# Tuning an antibody against a Silvibacterium UPF0235 protein

The starting design is an antibody Fv, a pair of heavy and light variable domains, modelled on the UPF0235 protein ESZ00_16830 from Silvibacterium. Every structure and effect on binding here is a computed estimate, and none is a measurement.

Target: MRDEPGGVTIAVRVTPRASRSKITGIYEDPDGARVKIALAAPPVDGKANDALLAFMADVLGVPRSTVTLVAGDTSRSKRLRVAGILARDVCALLDRR

Starting design: VH: QVQLVQSGAEVKKPGASVKVSCKASGYSIDDGKVHWVRQAPGQGLEWIGEFIDYLDQPNYNEKFKSKATMTVDTSTNTAYMELSSLRSEDTAVYYCASVIYRYGYPSRAYWGQGTLVTVSS VL: DIQMTQSPSSLSASVGDRVTITCSASSSVNLLYWYQQKPGKAPKLLIYDASNLESGVPSRFSGSGSGTDYTFTISSLQPEDIATYYCQQRRGRTYTFGQGTKVEIK

Folding the sequences together gives this model.
Amino acid sequence: MRDEPGGVTIAVRVTPRASRSKITGIYEDPDGARVKIALAAPPVDGKANDALLAFMADVLGVPRSTVTLVAGDTSRSKRLRVAGILARDVCALLDRR
Amino acid sequence: QVQLVQSGAEVKKPGASVKVSCKASGYSIDDGKVHWVRQAPGQGLEWIGEFIDYLDQPNYNEKFKSKATMTVDTSTNTAYMELSSLRSEDTAVYYCASVIYRYGYPSRAYWGQGTLVTVSS
Amino acid sequence: DIQMTQSPSSLSASVGDRVTITCSASSSVNLLYWYQQKPGKAPKLLIYDASNLESGVPSRFSGSGSGTDYTFTISSLQPEDIATYYCQQRRGRTYTFGQGTKVEIK
């Protein structure tokens, strides 16, 4: 996750076809921290991407319109942009306790 | 049909505890967040907290952290809120709500009928 | 803590009148909801995300605003709209109701 002008970019790894959507972890890889998500959506690109963006908006408590897909349309490894939020706030909201 | 049914009214003495149940039918209780809201007689709505389905954890309003304990039992499809150290100020109708903000789509909100908890000496 | 202040606390209007309720936050909020509550009943969600009507809600209800200042409007008040209306904000994991606005018919 990185602060950028006007928002945050979040790297995610998506497992579709879950029985329900959950945040399953945050892990480090060579490209930085990545959020693992089990997603209750079919593996149809348009539907899975829409479900992902909506899920993240709900998790972060932000309007759906502020969450956009910026990379990884057809990949399980995706990058999202969230306007109007800081990286530290995203980390706090995603952390399982 | 989709429905939340709460346990019946309770009368308690100061210092006691009460556990309010909220049973879901027509859907799985863990398909969304479960919110708890109270309303003292003649007063407005007050958010107590929520049980967050995707974290399997409660999230409390700071005012209620030491008073409320929220749990979900998926095997009985029931949410619970326990209130401890009751005072007369805790006299209110307590509502559960399963508020489903399904991934940015129009939500479905289901409310229980409310449970009156009366605390008197 | 974000405080939510509704204005007015109560109002009385005639059938057909335009009714406006405001909700002001002590600091910027992310999501705003409007609820209707009739006496003896649980609240009902009318508007989510400041301006989106919940399914089945009549089009005479509307909402607008952003940041700290939000407005709820009934374009033509009907007898069945007698209720108390609440705003509620969400920022992160924090939710706060306004104090409510009681709407009555003259």

Numbering is sequential along each chain. Binder residues are marked heavy or light, and unmarked residues are the target's.

The antibody straddles a target helix. Heavy Tyr54 rests on the helix's Phe55 and Val59, while heavy Lys33 and light Arg90 form salt bridges with its Asp58. To one side, heavy Asp30 and Asp56 pair with Arg20 and Lys22. To the other, light Leu31 lies across the loop from Gly61 to Pro63.

Each mutant is built on, and compared with, the template: the best design so far.

## Heavy D30E and Y54F

If we introduce heavy D30E and Y54F, should we expect the binder to improve?

Prediction: Yes, improvement is expected, and this mutant becomes the template.

Heavy Glu30 keeps the salt bridge to Arg20, though a backbone hydrogen bond goes. Heavy Phe54, in CDR-H2, still covers Phe55 and Val59 and also touches Ile23. Shedding a hydroxyl may suit this greasy patch, but either mutation could be responsible.

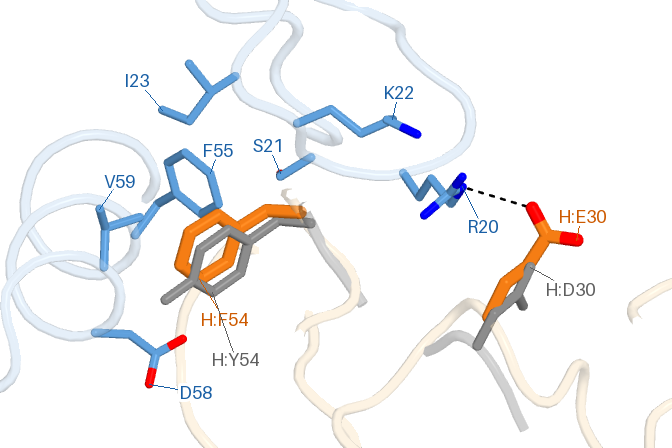
Heavy Y54F and D30E near Arg20, Ile23, Phe55 and Val59, with old side chains gray, new ones orange and target residues blue. In every panel, a dashed line is a polar contact in that particular model; the discussion ignores those that don't recur across predictions.

## Heavy Y101R, Y103G and G104A, light R91Y

Might the mutant with heavy Y101R, Y103G and G104A plus light R91Y bind more poorly?

Prediction: No, it should bind better, and all four mutations carry forward.

In CDR-H3, heavy Arg101 turns the tyrosine's hydrogen bond with Asp58 into a salt bridge and leans on Phe55, plausibly a good match for an acid beside a nonpolar surface. Heavy Gly103 gives up the old ring's packing, while heavy Ala104 reaches Asp50. Light Tyr91 makes no lasting contact in this model.

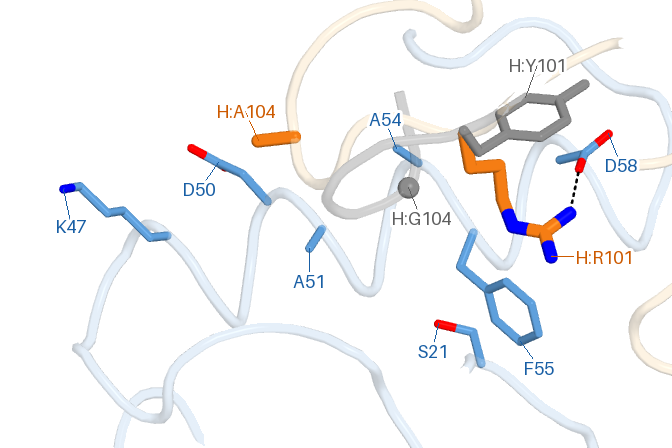
Heavy Y101R and G104A beside Asp50, Phe55 and Asp58.

## Heavy E30D, K33R and F54Y, light R90K

Do heavy E30D, K33R and F54Y with light R90K loosen the hold on the target?

Prediction: Yes, the modelled hold is greatly reduced.

Light Lys90 loses the arginine's salt bridge and hydrogen bond to Asp58. Heavy Asp30 and Arg33 preserve their salt bridges, and heavy Arg33 and Tyr54 even add hydrogen bonds to the target's backbone. Keeping every charge is evidently not enough, though the contacts hardly explain so large a drop.

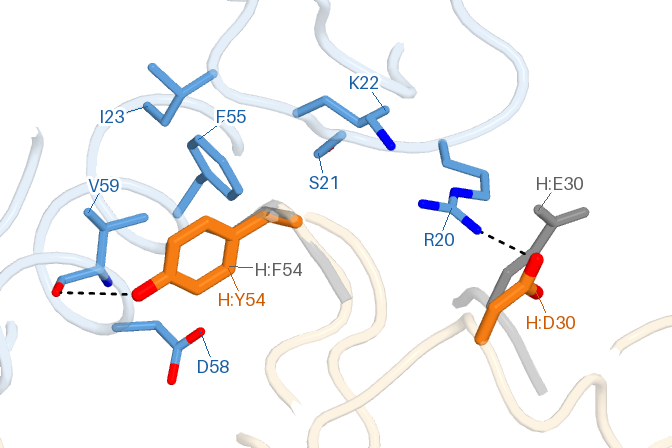
Heavy F54Y and E30D near Arg20, Ile23, Phe55 and Val59.

## Heavy I52L and A109D, light N30R and G92L

Do heavy I52L and A109D with light N30R and G92L damage binding?

Prediction: They don't; computed binding improves, making this the new template.

Light Gly92 only grazed the target, whereas light Leu92, in CDR-L3, settles against Ile85 and Leu93 and makes a backbone hydrogen bond with Gly61. Light Arg30 trades contact with Val62 for Pro63 and hydrogen bonds to the backbone of Ala83 and Gly84. Filling a hydrophobic patch and reaching another loop probably both help.

Neither heavy mutation makes steady contact, although indirect effects are possible. Heavy Ser28 and Asp31 now engage Arg20, while light Arg90 releases Asp58.

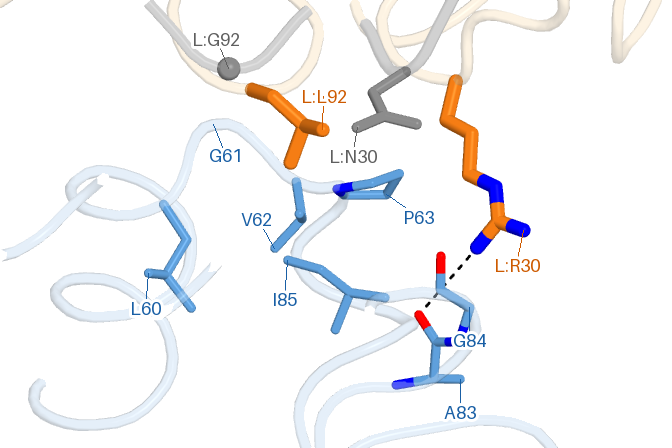
Light G92L and N30R among Gly61, Pro63, Ala83, Gly84 and Ile85.

## Heavy G103R, light D49N

Are heavy G103R and light D49N likely to make the binder stickier?

Prediction: No, it is likely less sticky, so the template stays.

Heavy Gly103 skimmed Ala51 and Ala54, and light Asp49 brushed Pro63, but neither replacement finds a partner. Heavy Arg101 and Ala104 lose their packing on Phe55 and Asp50, suggesting that the long arginine may unsettle CDR-H3.

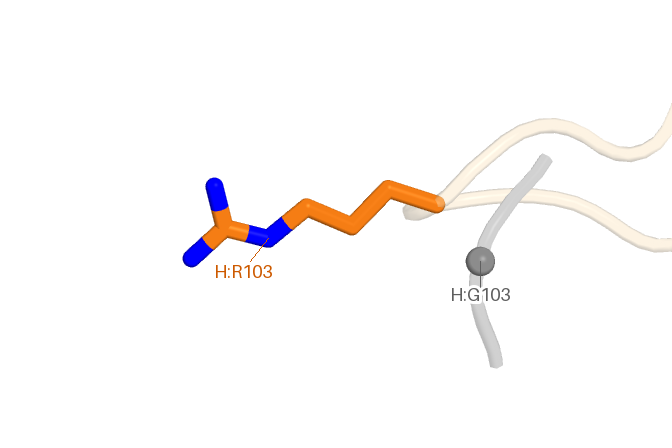
Heavy G103R, with the old binder laid onto the new pose and no target residue near enough to draw.

## Heavy S28T and F54Y

Should we expect an improvement from heavy S28T and F54Y?

Prediction: No, expect a decline.

Heavy Thr28 misses the serine's hydrogen bond to Arg20. Heavy Tyr54 keeps the same packing and backbone bond to Ile23, so its contacts reveal no penalty. Farther away, light Arg93 loses hydrogen bonds to the backbone of Val59 and Leu93.

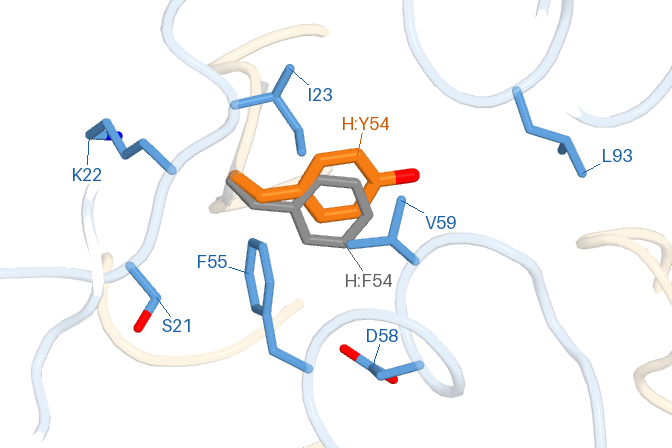
Heavy F54Y beside Ile23, Phe55 and Val59.

## Heavy D31F and R101M, light L31I and L92I

Might heavy D31F and R101M with light L31I and L92I weaken binding?

Prediction: Yes, poorer binding is expected.

Heavy Phe31 and Met101 still touch Arg20 and Asp58, respectively, but cannot form the old salt bridges. Both light isoleucines lose Gly61, and light Ile92 shifts from Ile85 to Asp89. Lost charge pairing and altered branching are both plausible costs.

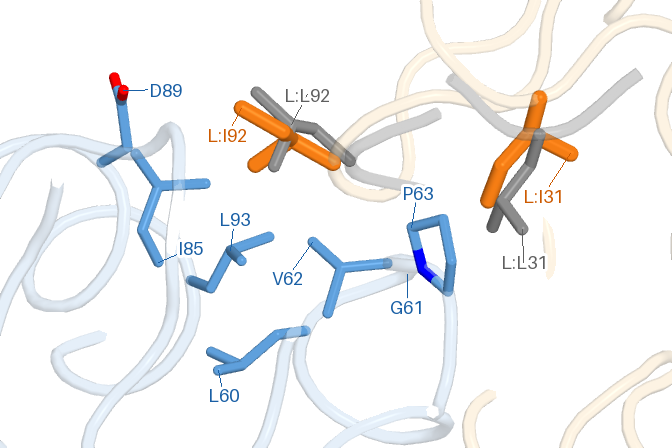
Light L92I and L31I around Gly61, Pro63, Ile85 and Leu93.

## Heavy L55T, D56E, Y105R and S107G

Do heavy L55T, D56E, Y105R and S107G reduce the binder's grip?

Prediction: Yes, the computed grip is much weaker.

Heavy Leu55 lay against Ile23 and Arg96, but the smaller, polar threonine touches only Arg97, perhaps leaving nonpolar surface uncovered. Heavy Glu56 retains the salt bridge to Lys22. Heavy Arg105 and Gly107 give up faint contacts with Lys47 and Asp58.

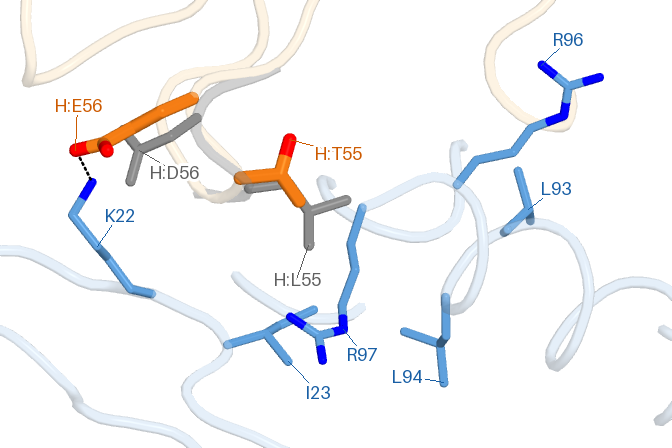
Heavy L55T and D56E near Lys22, Ile23, Arg96 and Arg97.

## Heavy F54Q, light R30S

Do heavy F54Q and light R30S harm binding?

Prediction: They do; binding is expected to suffer.

Heavy Gln54 keeps the ring's contacts and adds a hydrogen bond to Asp58, yet an amide may be a poorer cover for Phe55 and Val59. Light Ser30 still touches Pro63 but falls short of the Ala83 and Gly84 backbone that arginine reached.

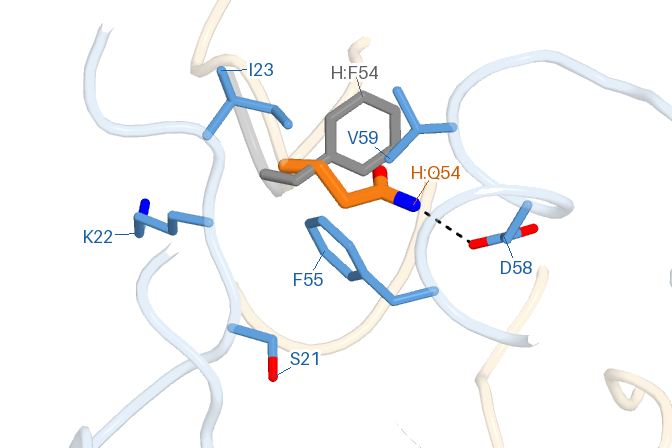
Heavy F54Q beside Phe55, Asp58 and Val59.

## Heavy F54Y and L55F, light L31N and Y91R

Will heavy F54Y and L55F with light L31N and Y91R make the binder stickier?

Prediction: No, it is likely far less sticky.

The model finds no reliable placement, so new contacts cannot be read. The mutations enlarge both CDR-H2 side chains near Ile23, put a polar residue where light Leu31 covered Val62 and Pro63, and remove light Tyr91, which in this template hydrogen-bonds to the Gly84 backbone.

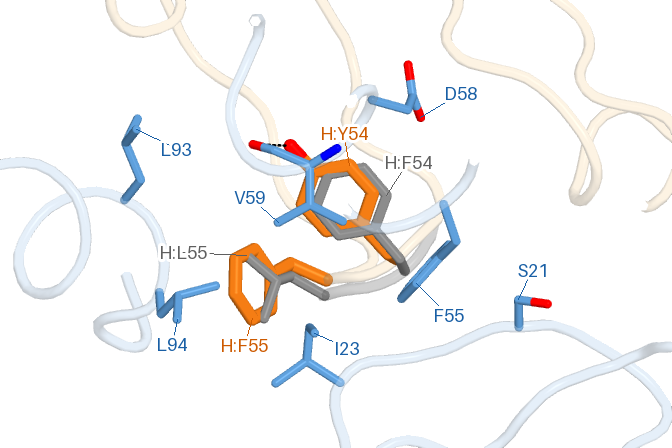
Heavy F54Y and L55F near Ile23, Phe55, Val59 and Leu94.

## Heavy L55F, Q57E, I100L and S107G

If we introduce heavy L55F, Q57E, I100L and S107G, should the binder improve?

Prediction: No, expect a steep decline.

Heavy Phe55 adds Leu94 to its contacts, and heavy Glu57 gains a salt bridge with Arg96. Heavy Leu100 and Gly107 have no steady partners. Meanwhile, heavy Ser28 leaves Arg20, and CDR-H3 loses packing on Phe55 and Asp50. Local gains may come at the expense of the wider fit, though the size of the drop is unexplained.

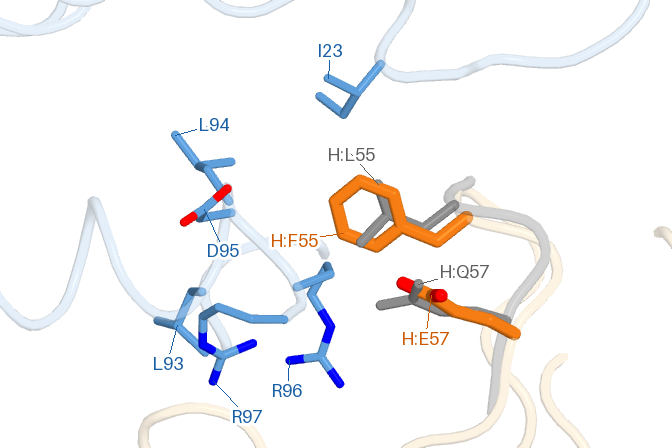
Heavy L55F and Q57E beside Ile23, Leu94 and Arg96.

## Heavy F54L, light Y91N

Might the mutant with heavy F54L and light Y91N bind more poorly?

Prediction: Yes, much poorer binding is expected.

Although hydrophobic, heavy Leu54 loses all of the phenylalanine's contacts. Light Asn91 drops the bond to Gly84 and merely brushes Gly61. Heavy Ser28 and Asp31 also release Arg20, hinting that the ring helps seat the neighboring CDR-H1.

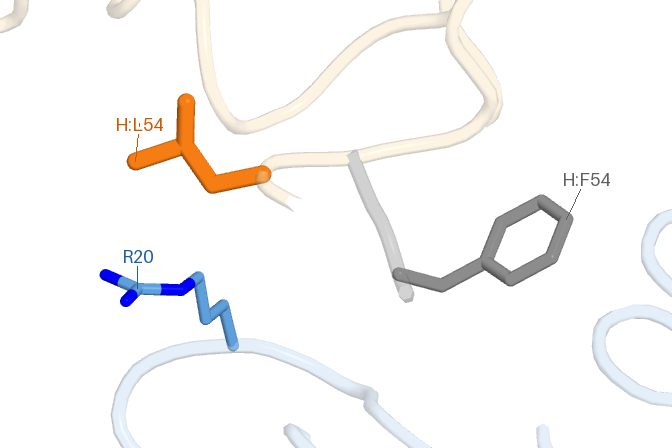
Heavy F54L with Arg20, the old binder laid onto the new pose.

## Heavy S28D, E30D and K33R, light L31G

Do heavy S28D, E30D and K33R with light L31G weaken the hold?

Prediction: Yes, the modelled hold falls sharply.

No dependable pose emerges. The heavy mutations rework partners of Arg20 and Asp58, while light Gly31 has no side chain to lay across Gly61 to Pro63. Disturbing both flanks together may be too much.

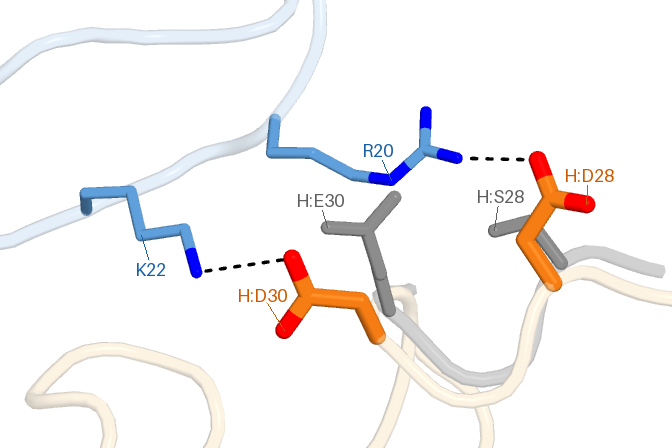
Heavy E30D and S28D near Arg20 and Lys22.

## Heavy F54Y and A104G, light R30N and L92G

Do heavy F54Y and A104G with light R30N and L92G damage binding?

Prediction: They do; computed binding suffers badly.

All four restore starting residues, and the pose shifts. Light Gly92 gives up packing on Ile85 and Leu93, light Asn30 retreats from Ala83 and Gly84 to Gly61 and Val62, and heavy Gly104 leaves Asp50. Heavy Tyr54 keeps its contacts. Light Arg90 regains Asp58, apparently without making up for the losses.

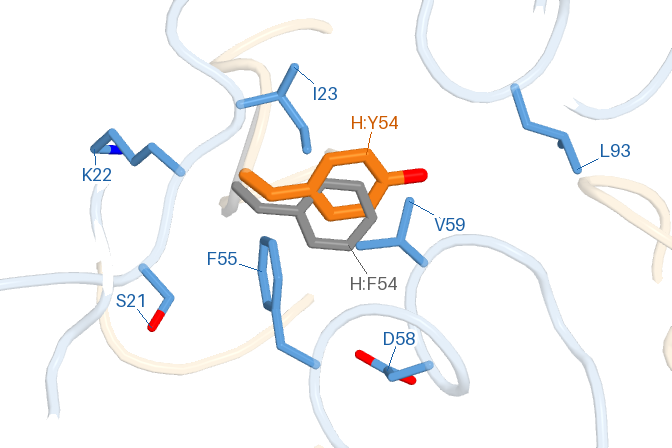
Heavy F54Y among Ile23, Phe55 and Val59.

## Heavy E30D, D31G and R101Q, light L92Y

Are heavy E30D, D31G and R101Q with light L92Y likely to add stickiness?

Prediction: No, the binder is likely much less sticky.

Its position on the target is uncertain. Heavy Gly31 and Gln101 lack the charges that paired with Arg20 and Asp58, heavy Asp30 has a shorter reach, and light Tyr92 may be too bulky for the site by Ile85.

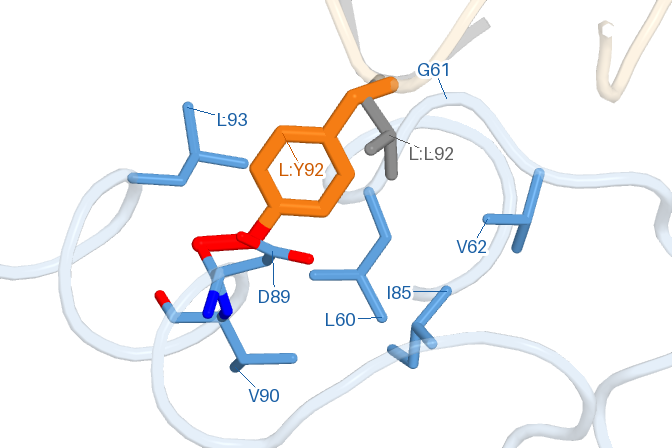
Light L92Y near Gly61, Ile85 and Leu93.

## Heavy F54L and D56G, light R30L and Y91S

Should heavy F54L and D56G with light R30L and Y91S improve the binder?

Prediction: No, expect a large decline.

The model cannot place this mutant with confidence. It lacks the ring on Phe55, the acid paired with Lys22, and both light side chains that bonded to Gly84. Any of these could matter.

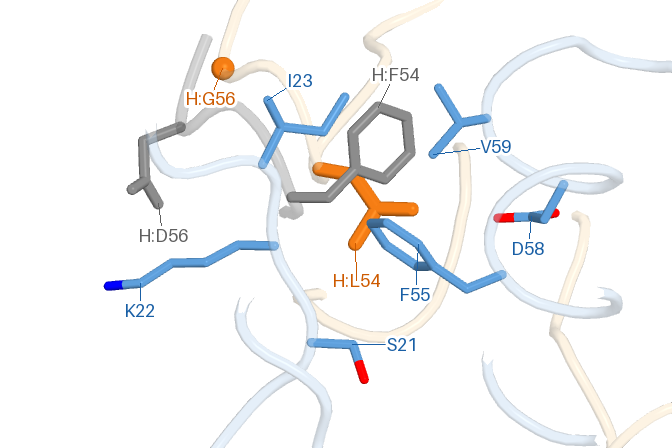
Heavy F54L and D56G near Lys22, Phe55 and Val59.

## Heavy F54H, light D49M

Might heavy F54H and light D49M make binding poorer?

Prediction: Yes, far poorer binding is expected.

There is no trustworthy pose to inspect. Light Asp49 had only glancing contact with Pro63, so suspicion falls on heavy His54, a smaller, more polar ring facing Phe55 and Val59. The two mutations are not separated, however.

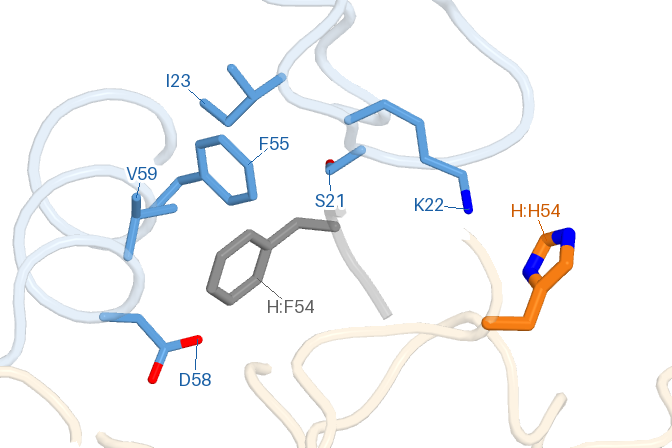
Heavy F54H near Ile23, Phe55 and Val59, with the mutant laid onto the template's pose.

## What this target wants

The best design overall carries heavy D30E, I52L, Y54F, Y101R, Y103G, G104A and A109D, with light N30R, R91Y and G92L. It is predicted to bind far better than the start, through a confidently modelled interface.

Final design: VH: QVQLVQSGAEVKKPGASVKVSCKASGYSIEDGKVHWVRQAPGQGLEWIGEFLDFLDQPNYNEKFKSKATMTVDTSTNTAYMELSSLRSEDTAVYYCASVIRRGAYPSRDYWGQGTLVTVSS VL: DIQMTQSPSSLSASVGDRVTITCSASSSVRLLYWYQQKPGKAPKLLIYDASNLESGVPSRFSGSGSGTDYTFTISSLQPEDIATYYCQQRYLRTYTFGQGTKVEIK

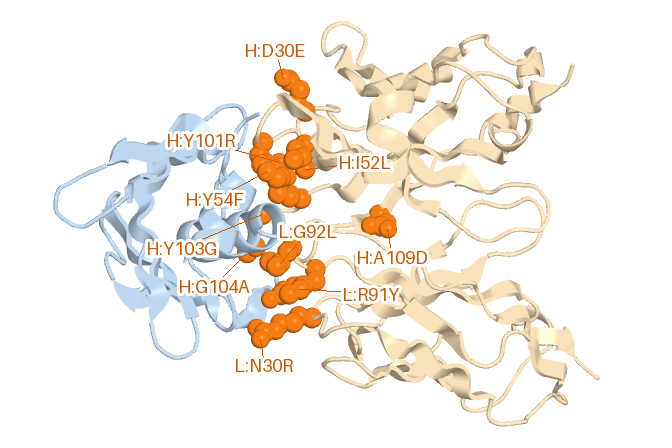
The final complex, with the target pale blue, the binder pale orange and side chains that differ from the start as orange spheres.

Mutations always come in groups here, so individual preferences are inferences. The predictions favor hydrophobic cover at several sites: heavy Phe54 on Phe55 and Val59, heavy Leu55 on Ile23, light Leu31 on Gly61 to Pro63, and light Leu92 on Ile85 and Leu93.

Around these, they favor complementary charge. Heavy Glu30 and Asp31, helped by heavy Ser28, meet Arg20; heavy Asp56 meets Lys22; and heavy Lys33 and Arg101 meet Asp58. Light Arg30, Tyr91 and Arg93 supply long hydrogen-bonding side chains for the target's backbone, while heavy Gly103 and Ala104 stay small beside the helix.

The predictions discourage replacing heavy Phe54, since every mutant with tyrosine, glutamine, leucine or histidine in its place fares worse. They also argue against neutralizing the partners of Arg20 and Asp58, reshaping the interface leucines, or trusting a new salt bridge when the surrounding fit is lost.